Side-chain replacements in a nanobody against a Pseudomonas Hpt domain-containing protein

The target is an Hpt domain-containing protein from Pseudomonas.

Target sequence: MAGDIDLTSLEQLSRGDTASLQSLLQDLAASNEQDMARLMQLFTQHDVTGLADLAHRVKGGARIIKAQRLIQACEALESACAGLNSAVLTEAVDGLQQAMEQLEQQLAVNLI

Starting nanobody, numbered sequentially along the chain: QVQLVESGGGLVQAGGSLRLSCAASGRVYSIRSMGWFRQAPGKEREIVGAIRWISGRTYYADSVRGRVTISRDYAQNTVYLQMNSLKPEDTAVYYCAASGPGKSFEIRSESDVAYWGQGTQVTVSS

Structure prediction before any mutation:
Amino acid sequence: MAGDIDLTSLEQLSRGDTASLQSLLQDLAASNEQDMARLMQLFTQHDVTGLADLAHRVKGGARIIKAQRLIQACEALESACAGLNSAVLTEAVDGLQQAMEQLEQQLAVNLI
Amino acid sequence: QVQLVESGGGLVQAGGSLRLSCAASGRVYSIRSMGWFRQAPGKEREIVGAIRWISGRTYYADSVRGRVTISRDYAQNTVYLQMNSLKPEDTAVYYCAASGPGKSFEIRSESDVAYWGQGTQVTVSS
Repeated sequence: MAGDIDLTSLEQLSRGDTASLQSLLQDLAASNEQDMARLMQLFTQHDVTGLADLAHRVKGGARIIKAQRLIQACEALESACAGLNSAVLTEAVDGLQQAMEQLEQQLAVNLI
Repeated sequence: QVQLVESGGGLVQAGGSLRLSCAASGRVYSIRSMGWFRQAPGKEREIVGAIRWISGRTYYADSVRGRVTISRDYAQNTVYLQMNSLKPEDTAVYYCAASGPGKSFEIRSESDVAYWGQGTQVTVSS
């Protein structure tokens, strides 16, 4: 499956410097993993407010790296958190987790 | 960093039922899917089935389809394998498996597995 992030934009942010790009990718990978673990924790605890807060923060980062699938998954979770349907909430959490997995894989392919 | 402990194995007569449990501990919030594999004497280890942790979607190998059910308990970080209509061919060591960081959300083969349990023997007498 094609990667979600625009690597050209990331290369421009690092000004083509390989070490700076690697550091950025490492930071993104670490943040993404922490967010995936936190997503599962909040879901397991039924913390709907926490889920909405997490989705909002992850969306902000996703916009910076132009990760459109991640943005859409965050928006779906925010919407699901505003509703009362537990099946819709579960689907949205699962969808965000899938988007985070795809980001993880794209980042891993580009790390040394 | 995730430990998996199976229980519930044993001796059962053909046509009988058995329920296996697998409790996860450690960094359990990094688990993405859990599942069961088995290895019969002299054979390669093969998937029995898997469950995606959040959605609850399941997959079952053709050899067991219709006879097994996988479920999970979020509060206890436990996955279960209910086996019915057991056959002597189901005799094997059954292993709990989990995917995690760097692995697929779907478990279909051993390459998808990050953590293994110790295995529990299931013996089906004719």

All structures here are modelled, and every effect on binding is a prediction drawn from the modelled interface, not a measurement.

The first mutant, R52L in CDR2, makes predicted affinity fall sharply. The nanobody's R52 forms a salt bridge with target D94, whereas the leucine version has no reliable docking arrangement. Leucine is shorter and uncharged, so the likely cost is the loss of a long, positive side chain facing an acidic surface. The starting design remains the template.

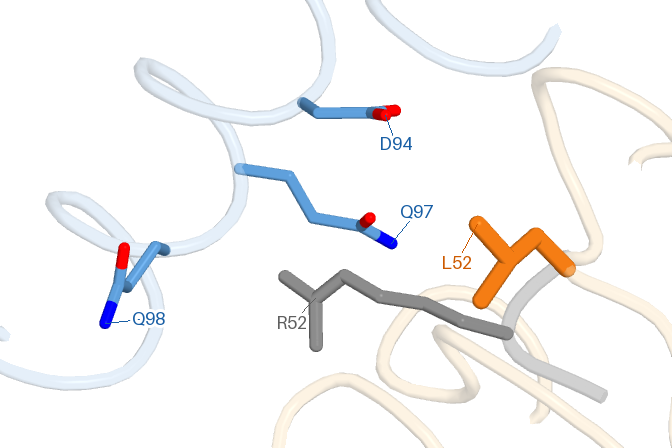
R52L near target D94, Q97 and Q98, with the old side chain in gray, the new one in orange and target residues in blue. Only one of the repeated predictions is pictured each time, with dashes for its possible hydrogen bonds; a bond that most other predictions lack is treated as absent in the text.

K103W, in CDR3, is expected to reduce affinity. The lysine only grazes target E101, and the tryptophan finds no lasting partner. A positive charge near that glutamate may be useful even without close contact, so the template keeps K103.

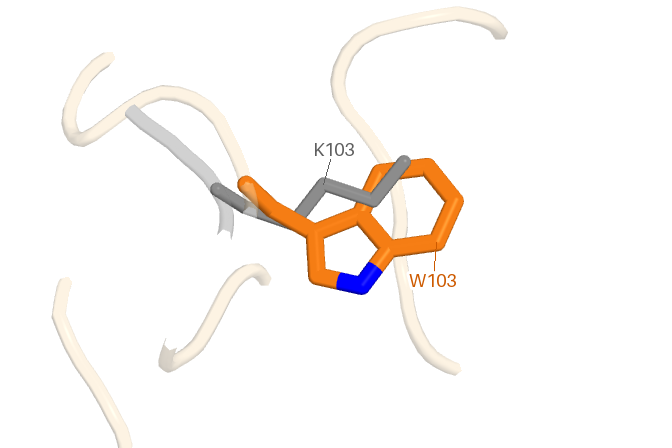
K103W, with no target residue near enough to be drawn.

With F105N, also in CDR3, predicted affinity rises. The phenylalanine lies against target Q97 and E101, and its backbone hydrogen-bonds to E101; the asparagine keeps only the packing against E101. Elsewhere, nanobody R52 switches its salt bridge from target D94 to E101, while nanobody P101 leaves target E33 and nanobody G102 loses its backbone hydrogen bond to target E104.

A small polar side chain may suit this polar patch better than an aromatic ring, and may give R52 room to reach the glutamate. This mutant becomes the template.

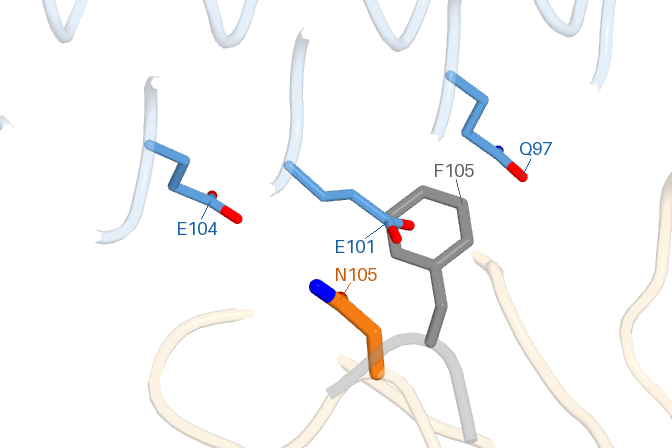
F105N beside target Q97, E101 and E104.

A114N is expected to hurt binding. Neither alanine nor asparagine at this CDR3 position stays in touch with the target, so the contacts offer no explanation. The alanine is retained.

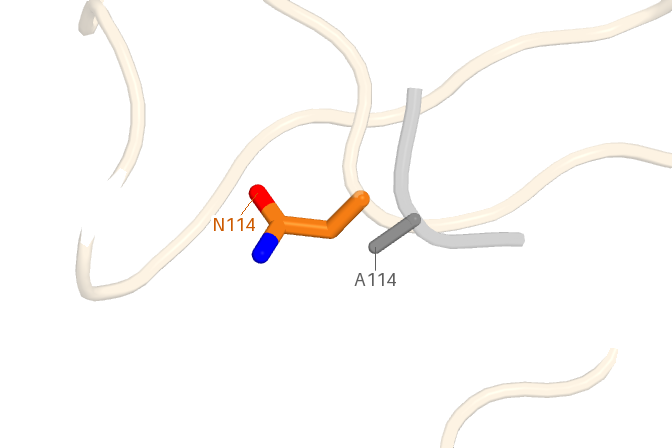
A114N, with no target residue within drawing range.

Replacing the CDR1 arginine in R32F brings a large fall in predicted affinity. In the template, R32 rests against target M36. The phenylalanine instead meets target Q97, Q98 and E101, and the nanobody shifts position. Its Y29 leaves target M40, Q41 and T44 to settle against E33 and M36, with a hydrogen bond to E33.

These new contacts apparently do not make up for the original seating. Arginine, which offers both a hydrocarbon stem for packing and a positive tip for nearby glutamates, stays in the template.

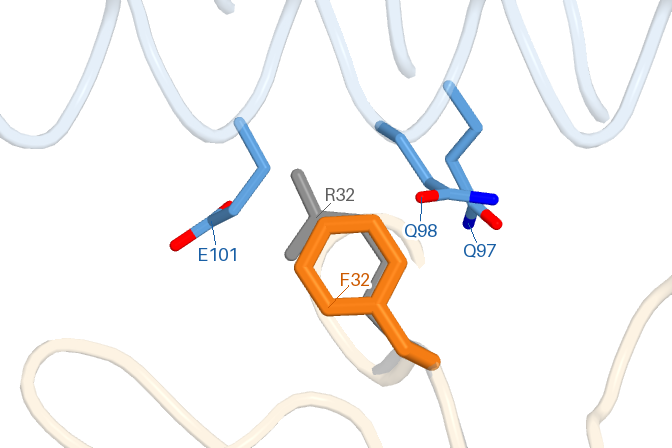
R32F with target Q97, Q98 and E101, the old binder overlaid on the new pose.

I54R, in CDR2, is expected to reduce affinity greatly. The isoleucine nestles among target M40, F43, V93, D94 and Q97, and with arginine there the complex cannot be modelled with confidence. Although D94 is acidic, the methionine, phenylalanine and valine make this a largely hydrophobic site that probably cannot accommodate a long, charged side chain. The replacement is dropped.

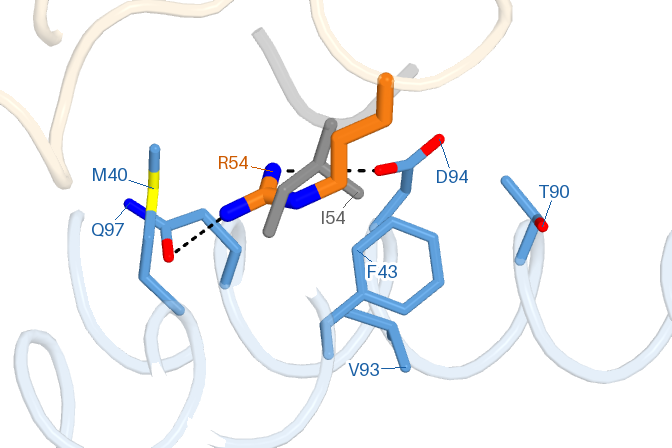
I54R among target M40, F43, T90, V93, D94 and Q97.

At the neighbouring position, W53I is expected to enhance affinity. Tryptophan and isoleucine both lean on target M40, and the only contact to change is that nanobody Y29 no longer reaches target T44. The contacts do not account for the gain, though a compact, branched side chain may fit against the methionine more easily than a bulky ring. I53 joins N105 in the template.

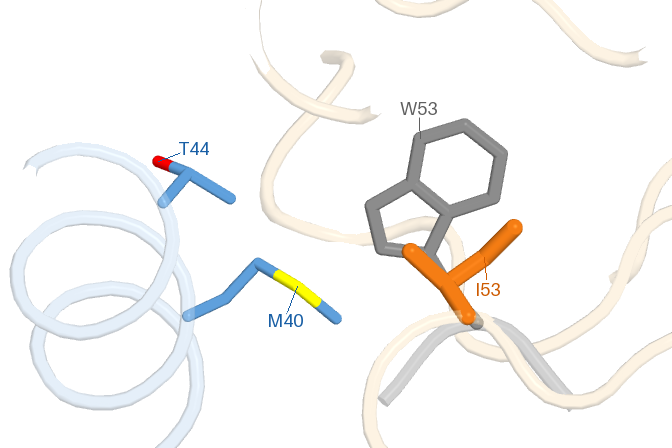
W53I next to target M40 and T44.

Predicted affinity falls steeply with I53M. The isoleucine's packing against target M40 disappears, and the methionine makes no consistent contact in its place. Being hydrophobic is evidently not enough here: the stiffer isoleucine and tryptophan both hold the contact, while flexible methionine may fail to settle. The template keeps I53.

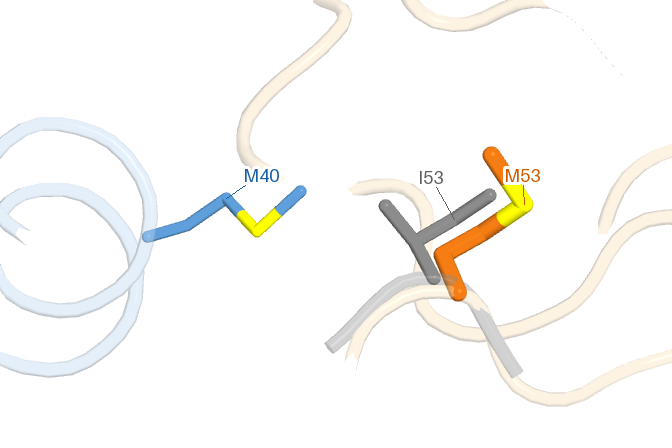
I53M alongside target M40.

Y29L, in CDR1, lowers predicted affinity. Leucine touches the same target residues as tyrosine, namely A37, M40 and Q41, so no lost partner explains the result. The broad aromatic ring may simply cover this stretch of helix more fully. Y29 stays.

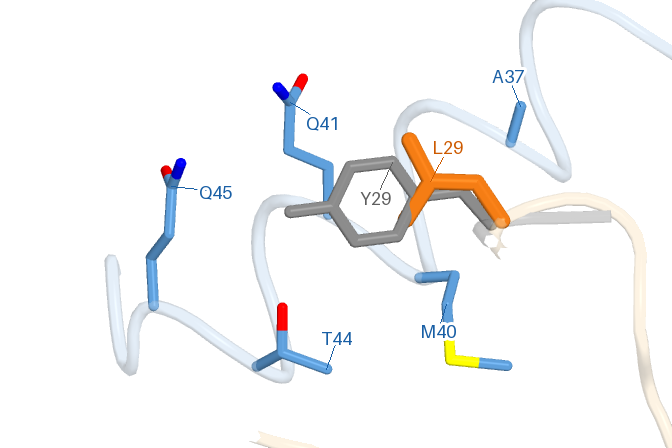
Y29L facing target A37, M40, Q41, T44 and Q45.

I54T is expected to hurt considerably. Threonine still touches target V93 and D94 and makes a hydrogen bond to Q97, but lacks the isoleucine's contacts with M40 and F43. Nanobody R52 regains its salt bridge to target D94, while I53 comes away from M40 and S55 from D94.

The added polar interactions seem a poor trade for hydrophobic packing. Together with I54R, this suggests that the site needs a nonpolar side chain of about isoleucine's size, and the template is unchanged.

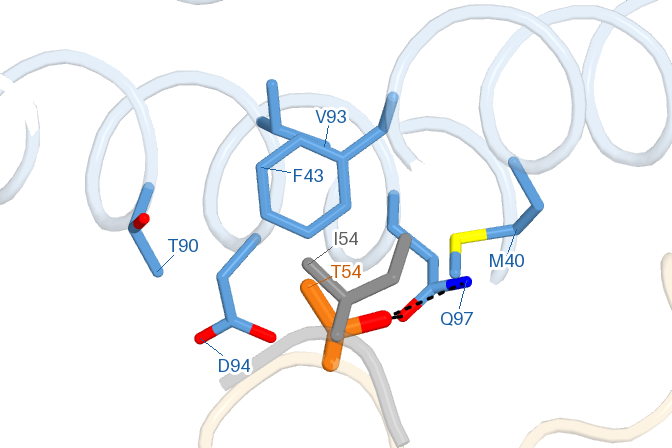
I54T with target M40, F43, T90, V93, D94 and Q97.

For Y29R, predicted affinity drops a long way. Tyrosine lies across target A37, M40 and Q41, but the arginine mutant has no dependable bound position. That uncharged patch offers no acidic partner, which may be why arginine is a poor stand-in for the ring. It is not adopted.

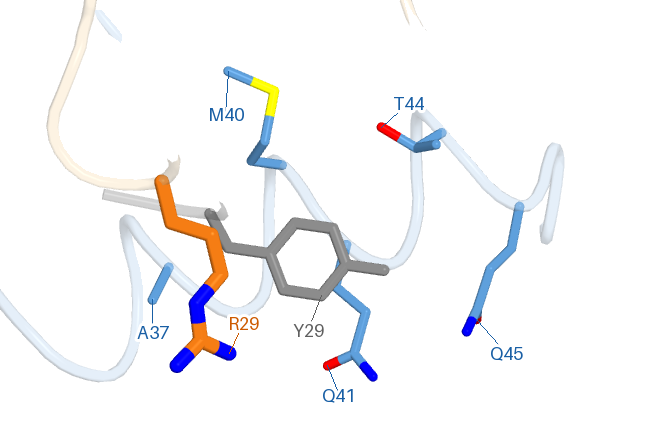
Y29R near target A37, M40, Q41, T44 and Q45.

Y29D is expected to reduce affinity severely. Again the model cannot place the nanobody with confidence once the tyrosine's packing on target A37, M40 and Q41 is removed. Both charges fare badly and leucine costs less, suggesting a preference for a large, mostly nonpolar surface. The template retains tyrosine.

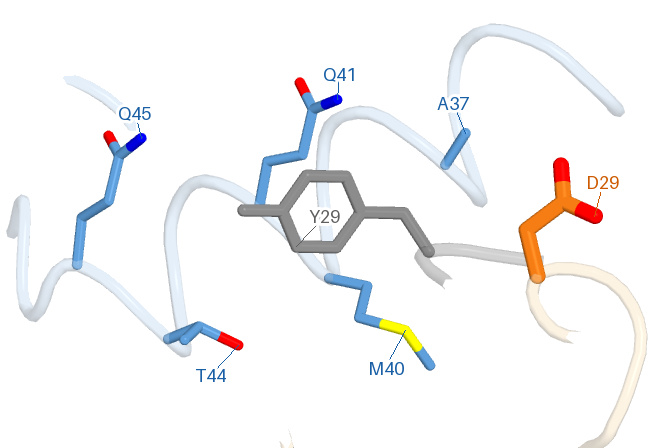
Y29D shown with target A37, M40, Q41, T44 and Q45.

The CDR2 replacement R57I causes a steep decline in predicted affinity. R57 only brushes target D94 in this template, yet the isoleucine mutant yields no trustworthy complex. So light a contact hardly explains the loss, but the arginine forms a salt bridge with D94 in the starting design, and its charge may still matter. R57 is kept.

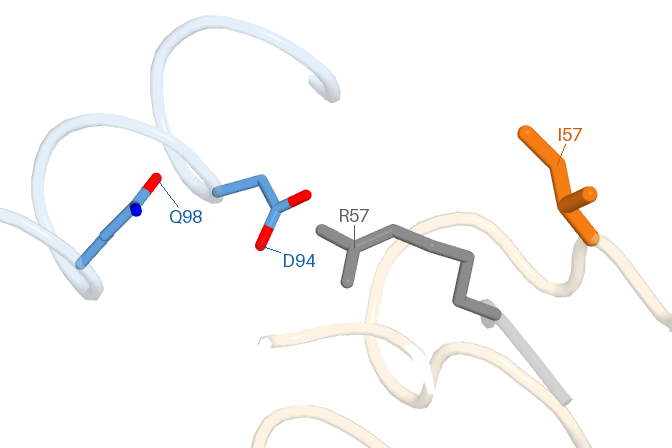
R57I near target D94 and Q98.

S104G, in the nanobody's CDR3, is expected to help. Neither serine nor glycine keeps a contact with the target, so any benefit is presumably indirect. Glycine permits backbone angles that other residues disfavor and might let the loop sit more comfortably. The template now carries W53I+S104G+F105N.

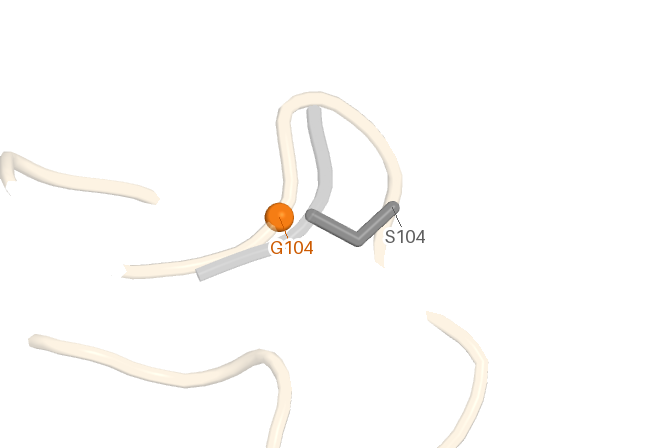
S104G, with no target residue close enough to appear.

Predicted affinity falls markedly with N105F, which restores the original residue. Asparagine sits against target E101, whereas the phenylalanine now lies on Q98, and nanobody R57 loses the salt bridge to target D94 that it makes in the current template. Asparagine is thus favored in both backgrounds, plausibly because the ring disturbs the polar pairings around it. N105 remains.

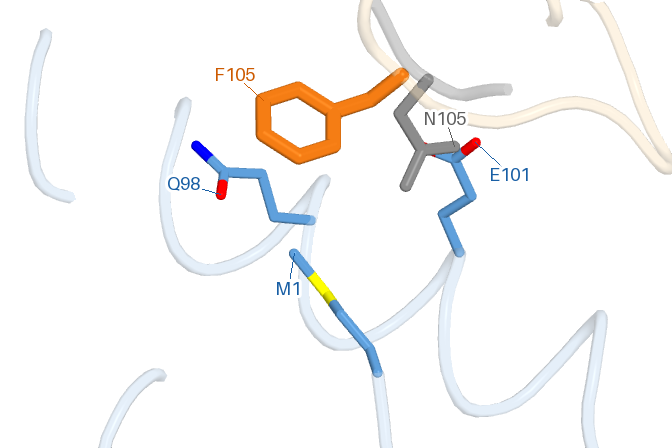
N105F with target M1, Q98 and E101, the old binder superimposed on the new pose.

S55T, in CDR2, is expected to weaken binding substantially. Serine fits against target D94; threonine touches both D94 and T90, and the nanobody moves. Its R32 loses the packing on target M36 and the salt bridge to E104, which pairs with nanobody R27 instead. Nanobody Y29 leaves target Q41 to pack against and hydrogen-bond with E33.

One extra methyl group in a snug spot seems enough to displace the distant CDR1 contacts. The template keeps serine.

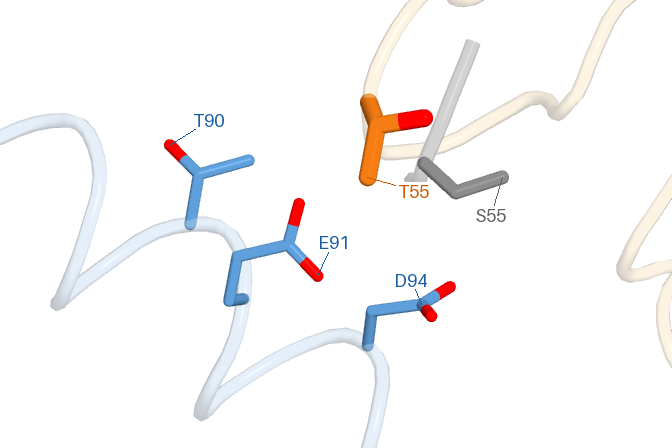
S55T beside target T90, E91 and D94.

Y29L, now made in the template containing G104, reduces predicted affinity. Tyrosine covers target A37, M40 and Q41, while leucine this time reaches only M40 and Q41. That fits the idea that the smaller side chain covers the patch less well, and Y29 is retained.

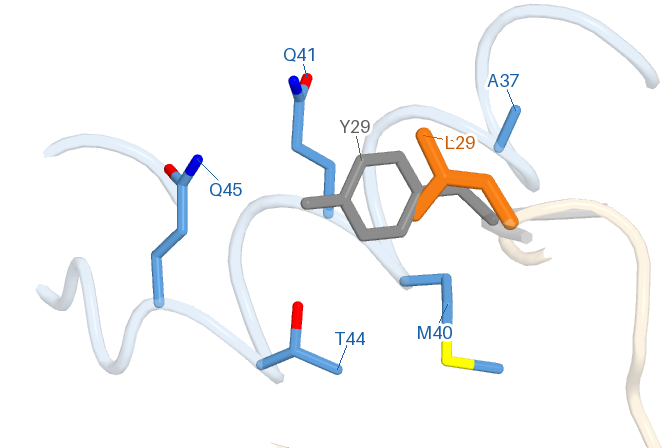
Y29L against target A37, M40, Q41, T44 and Q45.

The best design overall is W53I+S104G+F105N. Its predicted affinity is far above that of the starting nanobody, and its interface is modelled with confidence.

Final sequence: QVQLVESGGGLVQAGGSLRLSCAASGRVYSIRSMGWFRQAPGKEREIVGAIRIISGRTYYADSVRGRVTISRDYAQNTVYLQMNSLKPEDTAVYYCAASGPGKGNEIRSESDVAYWGQGTQVTVSS

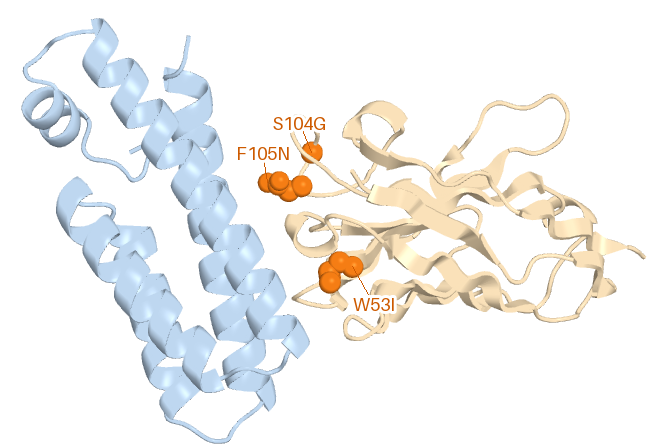
The whole final complex, with the target in pale blue, the nanobody in pale orange and side chains that differ from the start as orange spheres.

The predictions favor a binder that combines close hydrophobic packing around target M40 and F43 with positive charges facing the nearby acidic residues. For the packing, they prefer the aromatic Y29 over target A37, M40 and Q41, the branched I53 against M40, and I54 in the site lined by M40, F43 and V93. Framework Y74 also rests on target F43 and T44, although it is never varied.

On the polar side, the predictions favor three nanobody arginines. In the final model, R32 forms salt bridges with target E33, E101 and E104 while packing on M36, R52 pairs with E101 and hydrogen-bonds to Q97, and R57 pairs with D94. Small side chains are preferred alongside them, with S55 against target D94, N105 against target E101 and glycine at nanobody position 104.

The predictions argue against swapping those arginines for hydrophobic residues, putting charge at nanobody positions 29 or 54, or using leucine at 29, methionine at 53 or threonine at 54. They also disfavor extra bulk at 55 or 105, and the replacements tried at K103 and A114, even though those two residues make little or no contact with the target.